# Side-chain swaps in a minibinder for a plasmid stabilization protein

The target is a plasmid stabilization system protein from Burkholderiaceae.

Target sequence: MTIVDVADSFTESLDAIEAFMFVQDEGSAARRSDQLEGEIVELVARLENYPKFGRRADFYAVTSAASQAWLRQVEQLAAQAQLLEFRESVLSAHLILYACSDSRVVLLSIRHEREAKYGPDAV

Starting binder: MVTLEYPDGTSVIIFSPSEITVILKGQRAEARRDGEHYVADFKDGDDEWRVRIRVLSAREEGDYYVLHVIIRIRRGKDTKHYFETVRVKIQ

Predicted structure:
Amino acid sequence: MTIVDVADSFTESLDAIEAFMFVQDEGSAARRSDQLEGEIVELVARLENYPKFGRRADFYAVTSAASQAWLRQVEQLAAQAQLLEFRESVLSAHLILYACSDSRVVLLSIRHEREAKYGPDAV
Amino acid sequence: MVTLEYPDGTSVIIFSPSEITVILKGQRAEARRDGEHYVADFKDGDDEWRVRIRVLSAREEGDYYVLHVIIRIRRGKDTKHYFETVRVKIQ
């Protein structure tokens, strides 16, 4: 059984997404938030059994200095923790970035599928 | 039992995978089952608060439940998420 942990960066990006749901359309925000939570719960369950289920993450298009710095910190922390791969899982309207090994997963960030990048640029 | 305390003043007390109490500003409520969630609602003046807890996984290790939970605390339009792994002694 693989251990699935959640980094602070993931909860920060999730909180930002839910805040934006209310700004976009207050009337549907609760429903969209509940749907996203259900998808995350289902993903965690799947990753506990299949840590490499997601596709390999491609950071080729990361171009801003802030996004590159964030990504380097994440890569360095993952390497120190022996999390050798970065992968992403595709949800209905979001993408989740995670680091993994054969026995461990750490959720790192979430973004809406129409955003270009993970990390702090959404703030 | 395990008590989790959060910056907004919410405390979540977990007795078992199915018995969870929420305290906010001196108000205490046993969280009610609502589908896949345990939910407690509070009013604090004009503010409406909702605390939702979902058990992502639960297993027994020796004398303990090992629980992985998501806790969602909403105050009006502001939502915070907390992911916790806790060990709760089996009574």

Every structure and every effect on binding here is a computed prediction, not a measurement.

## Lysine in place of His68

What does lysine do at binder position 68, on strand 8? Predicted binding improves. Histidine only grazes target Val4, whereas lysine hydrogen-bonds to its backbone, probably thanks to its longer reach. This mutant becomes the parent, the best design so far, on which further swaps are made and judged.

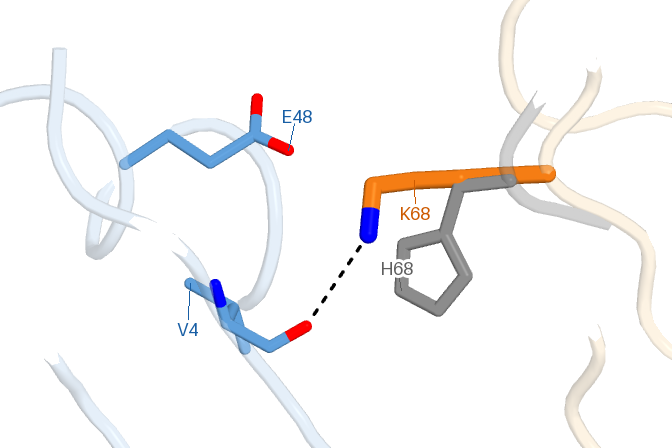
Lysine (orange, new) in place of His68 (gray, old), with target Val4 and Glu48 (blue). Each close-up shows one of several predicted models, with close polar atoms joined by dashes; the text follows the consensus of the predictions, so the two can differ.

## Proline in place of Thr79

How does proline fare on strand 9? The mutant ranks far higher and becomes the parent. Threonine rests against target Glu18 alone, while proline also meets Asp15 and Ala19, suggesting that its rigid ring fits this helical surface. Binder Lys68 also gains a salt bridge to target Glu48.

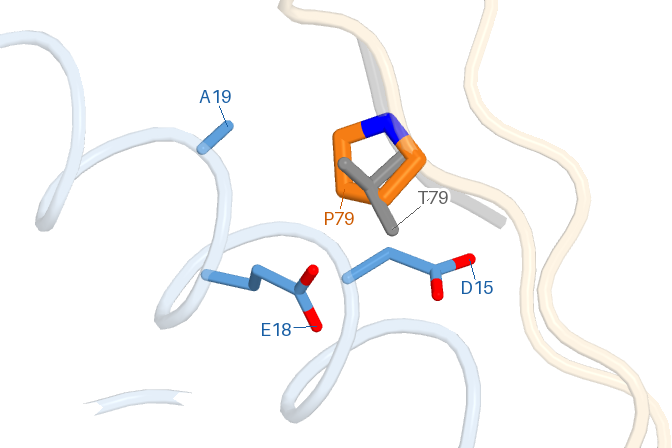
Proline in place of Thr79, with target Asp15, Glu18 and Ala19.

## Valine in place of Ile70, isoleucine in place of Phe83

What if two hydrophobic side chains shrink together? Predicted binding is far weaker. In the parent, Ile70 lies against target Glu37, and Phe83 covers target Val6, Phe10, Thr11 and Leu14. The mutant cannot be placed reliably on the target. Lost packing is a plausible cause, but neither swap can be singled out.

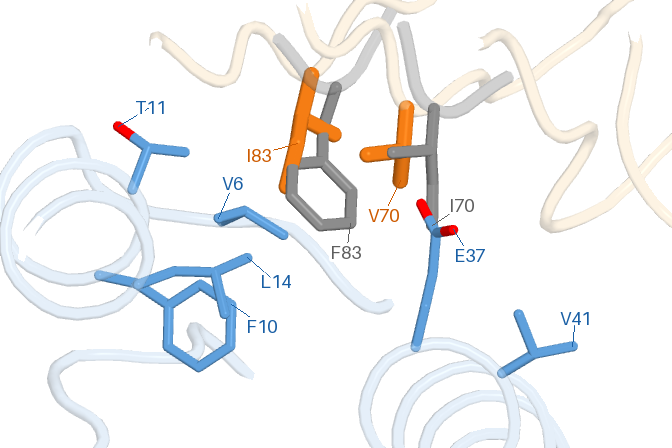
Valine in place of Ile70 and isoleucine in place of Phe83, with target Val6, Phe10, Thr11, Leu14, Glu37 and Val41.

## Alanine in place of Phe83

What follows from removing this ring on strand 9? The mutant ranks far below the parent. Of phenylalanine's target partners, alanine reaches only Val6. A methyl group seems too small to cover this largely hydrophobic patch.

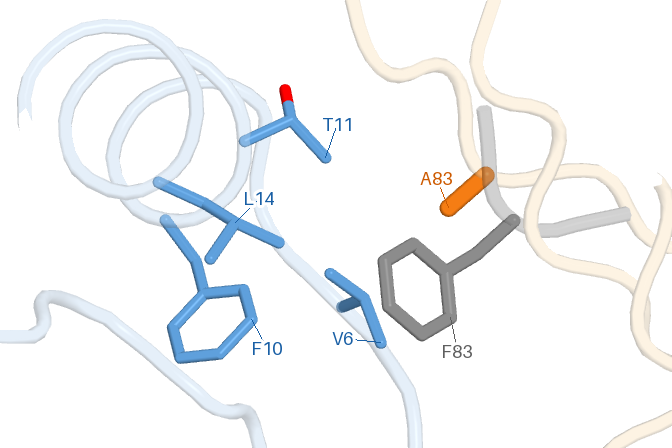
Alanine in place of Phe83, with target Val6, Phe10, Thr11 and Leu14.

## Alanine in place of Arg54

And alanine at position 54, on strand 7? It is predicted to diminish binding greatly. Arginine lies against target Glu37 and Val41 and forms a salt bridge with the glutamate. Alanine hardly reaches either, so the cost probably reflects both lost packing and a lost polar bond.

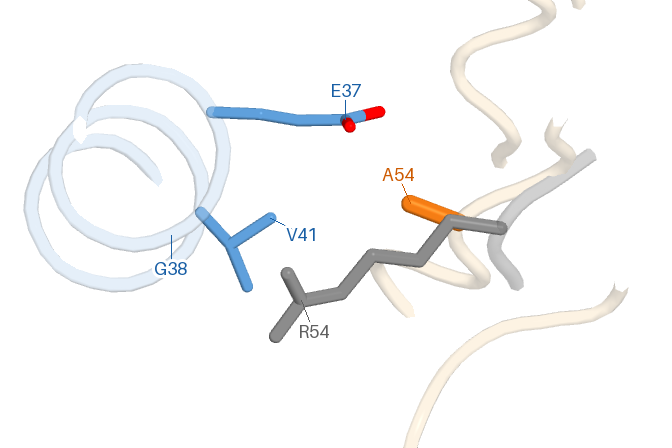
Alanine in place of Arg54, with target Glu37, Gly38 and Val41.

## Tyrosine in place of Phe83

What does adding a hydroxyl to this ring do? Predicted binding is reduced. Tyrosine keeps target Val6, Phe10 and Thr11 but loses Leu14, perhaps because accommodating a polar group displaces the ring.

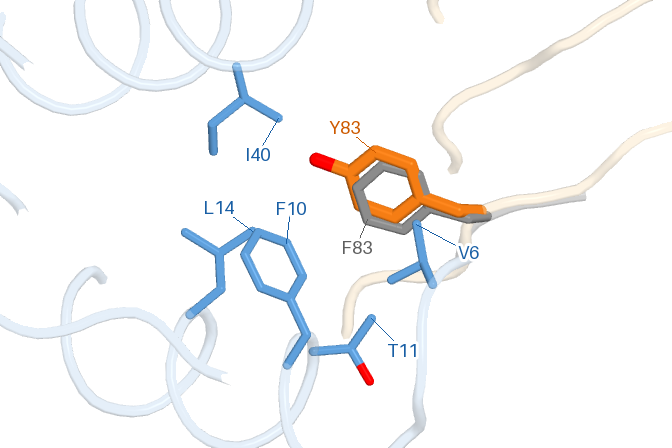
Tyrosine in place of Phe83, with target Val6, Phe10, Thr11, Leu14 and Ile40.

## Glutamate in place of Lys80

Does reversing a charge on strand 9 matter? The mutant ranks lower. Both side chains merely brush target Asp15, so direct contacts explain little. Repulsion between the two carboxylates is one possibility.

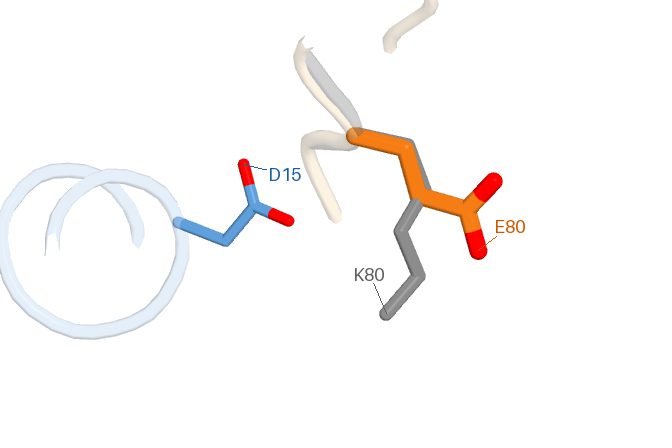
Glutamate in place of Lys80, with target Asp15.

## Tryptophan in place of Arg74

How does a large aromatic fare here on strand 8? The swap is predicted to be harmful. Arginine leans on target Phe22, whereas tryptophan touches and hydrogen-bonds to Glu18 instead. Leaving Phe22 may be the cost, though binder Arg52 also loses its salt bridge to target Glu37.

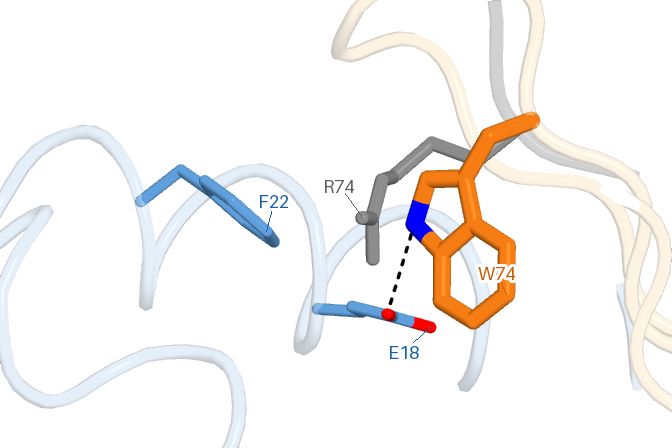
Tryptophan in place of Arg74, with target Glu18 and Phe22.

## Tryptophan in place of Arg54

What about tryptophan at position 54? Predicted binding is weaker. The ring still covers target Glu37 and Val41, but the salt bridge disappears and the binder shifts. Binder His37 and Arg52 also lose their bonds to Glu37, suggesting that bulk cannot replace the polar network around this acid.

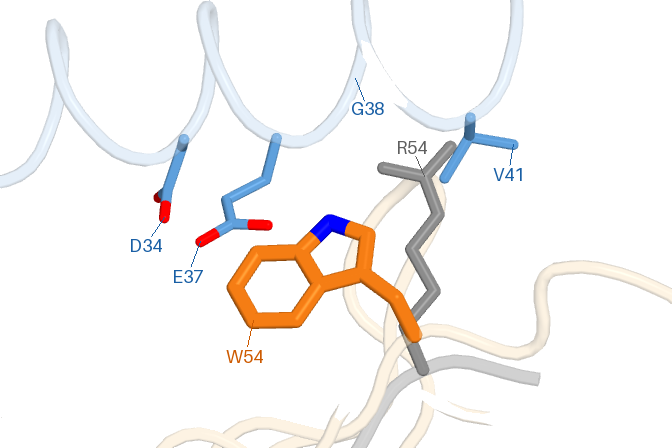
Tryptophan in place of Arg54, with target Asp34, Glu37, Gly38 and Val41.

## Leucine in place of Pro79

How does a larger, more flexible side chain compare with proline? It ranks far lower. Leucine keeps target Glu18 but gives up Asp15 and Ala19, and binder Lys77 lets go of target Phe22 and Glu26. Proline's shape apparently matters more than hydrophobicity alone.

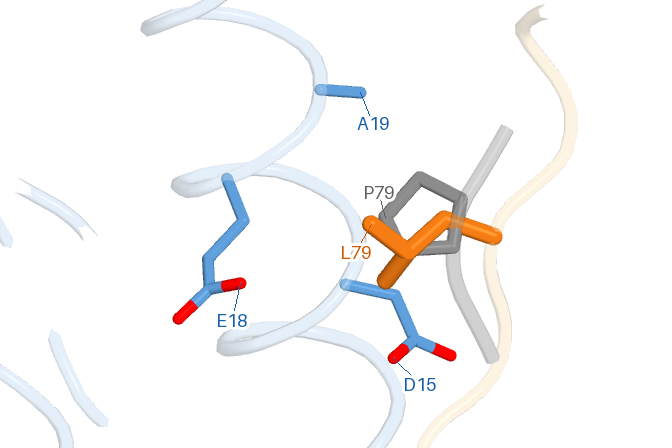
Leucine in place of Pro79, with target Asp15, Glu18 and Ala19.

## Arginine in place of Lys68, tyrosine in place of Arg74

What do these two strand 8 swaps do together? Predicted binding is essentially unchanged, and the parent stays. Arginine preserves lysine's bonds to target Glu48 and the Val4 backbone. Tyrosine hydrogen-bonds to target Glu18, as tryptophan did, but also retains Phe22. That may explain the tolerance, although neither swap is tested alone.

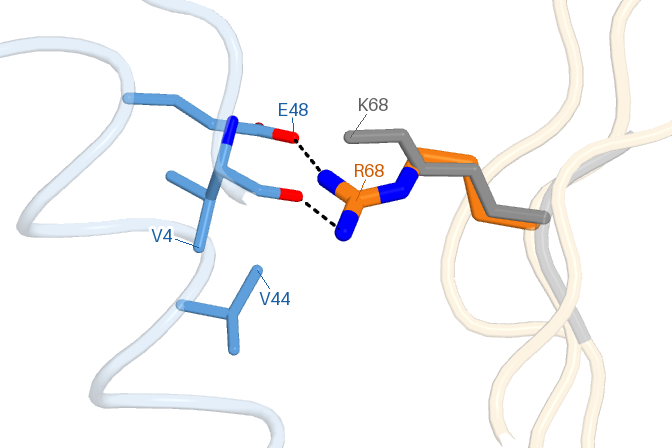
Arginine in place of Lys68, with target Val4, Val44 and Glu48.

## Glutamine in place of Arg54, tyrosine in place of Phe83

What if a neutral amide at 54 accompanies tyrosine at 83? Predicted binding drops sharply. No dependable arrangement of the complex emerges, so the new contacts are unknown. Tyrosine alone costs less, which suggests that glutamine adds harm, possibly by removing the salt bridge to target Glu37.

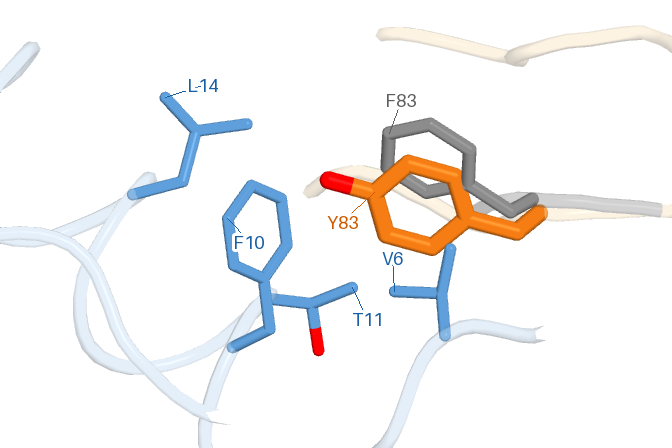
Tyrosine in place of Phe83, overlaid on the parent's pose, with target Val6, Phe10, Thr11 and Leu14.

## Lysine in place of Glu48, tryptophan in place of Arg54

How does tryptophan at 54 fare when the binder's own Glu48 becomes lysine? This mutant ranks far lower. Tryptophan again meets target Glu37 and Val41 without a salt bridge. The drop exceeds that for tryptophan alone, implicating lysine, but neither residue at binder position 48 holds a lasting target contact, so the reason is unclear.

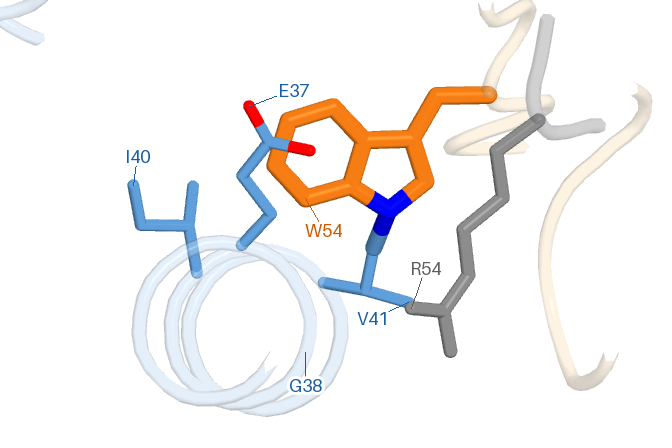
Tryptophan in place of Arg54, with target Glu37, Gly38, Ile40 and Val41.

## Histidine in place of Arg54, methionine in place of Leu56

What comes of changing these neighbors on strand 7? Predicted binding is stronger, and the mutant becomes the parent. Histidine stays against target Glu37 and Val41, with a hydrogen bond to Glu37 replacing the salt bridge. Methionine, like leucine, touches Val41. A full positive charge at 54 thus seems dispensable, but the gain cannot be assigned to either swap.

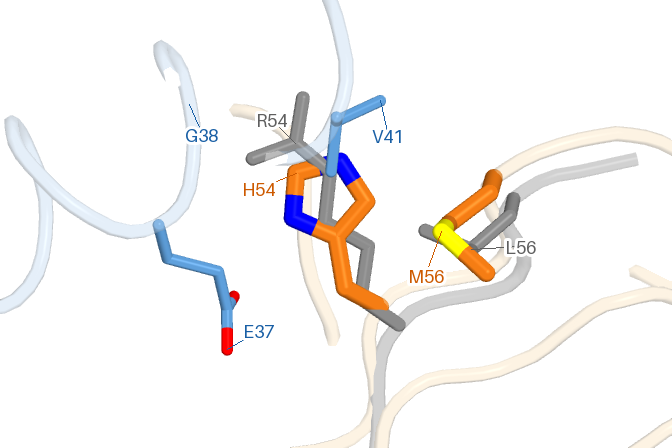
Histidine in place of Arg54 and methionine in place of Leu56, with target Glu37, Gly38 and Val41.

## Tyrosine in place of Arg52, arginine in place of Lys80

What if strand 7 loses an arginine and strand 9 gains one? The pair is predicted to diminish binding. Arg52 hydrogen-bonds to target Ser33 and forms salt bridges with Asp34 and Glu37, while tyrosine finds no consistent partner. In this parent Lys80 pairs with target Asp15, which arginine only skims. Either loss could be responsible.

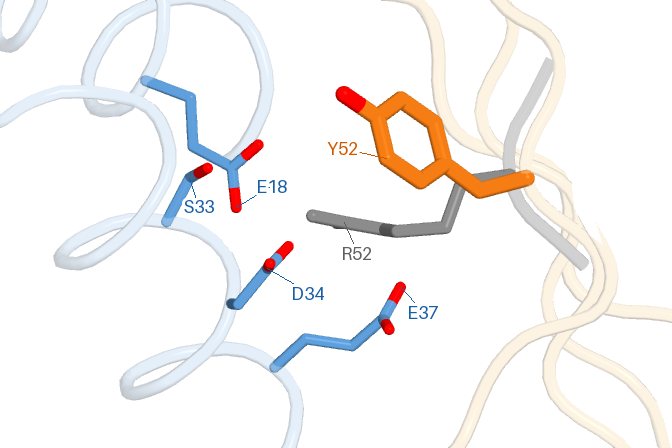
Tyrosine in place of Arg52, with target Glu18, Ser33, Asp34 and Glu37.

## Arginine in place of Lys77

Does it matter which basic residue occupies this loop position? The swap is predicted to be harmless, ranking about level with the parent, which is kept. Arginine retains the contact with target Phe22 and the salt bridge to Glu26, so either side chain appears to serve.

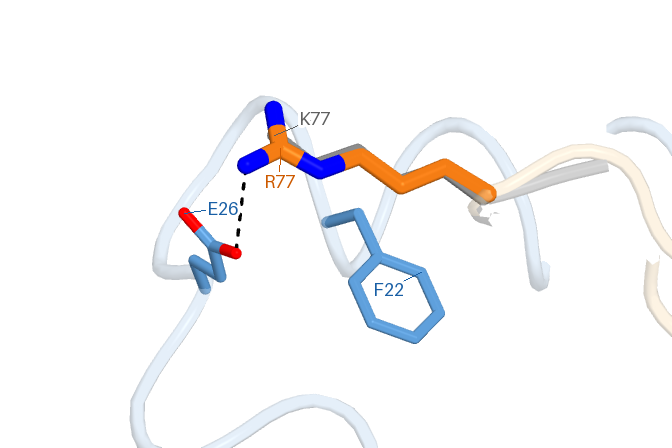
Arginine in place of Lys77, with target Phe22 and Glu26.

## What this target wants from a binder

The best design carries His54, Met56, Lys68 and Pro79. It ranks far above the start, and its interface is predicted with confidence.

Final binder: MVTLEYPDGTSVIIFSPSEITVILKGQRAEARRDGEHYVADFKDGDDEWRVRIHVMSAREEGDYYVLKVIIRIRRGKDPKHYFETVRVKIQ

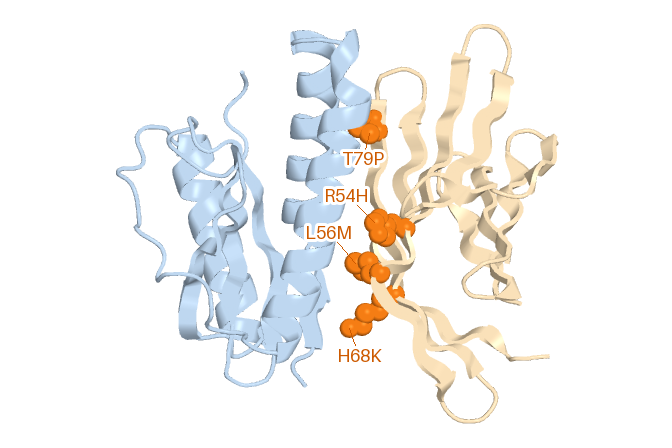
The final complex, with the target pale blue, the binder pale orange and side chains that differ from the start as orange spheres.

The predictions favor two closely fitted side chains on binder strand 9: phenylalanine at 83, over target Val6, Phe10, Leu14 and Ile40, and proline at 79, against target Asp15, Glu18 and Ala19. Between them, binder His81 hydrogen-bonds to Asp15 and Glu18, though no swap tests it.

They also favor basic residues facing the target's acids: binder position 52 toward Asp34 and Glu37, 68 toward Glu48, 77 toward Glu26 and 80 toward Asp15. Position 54 does best when it both covers target Val41 and bonds to Glu37, as histidine does beside Met56, and position 74 appears to need contact with target Phe22.

The predictions argue against shrinking or hydroxylating Phe83, threonine or leucine at 79, alanine or tryptophan at 54, tryptophan at 74 and glutamate at 80.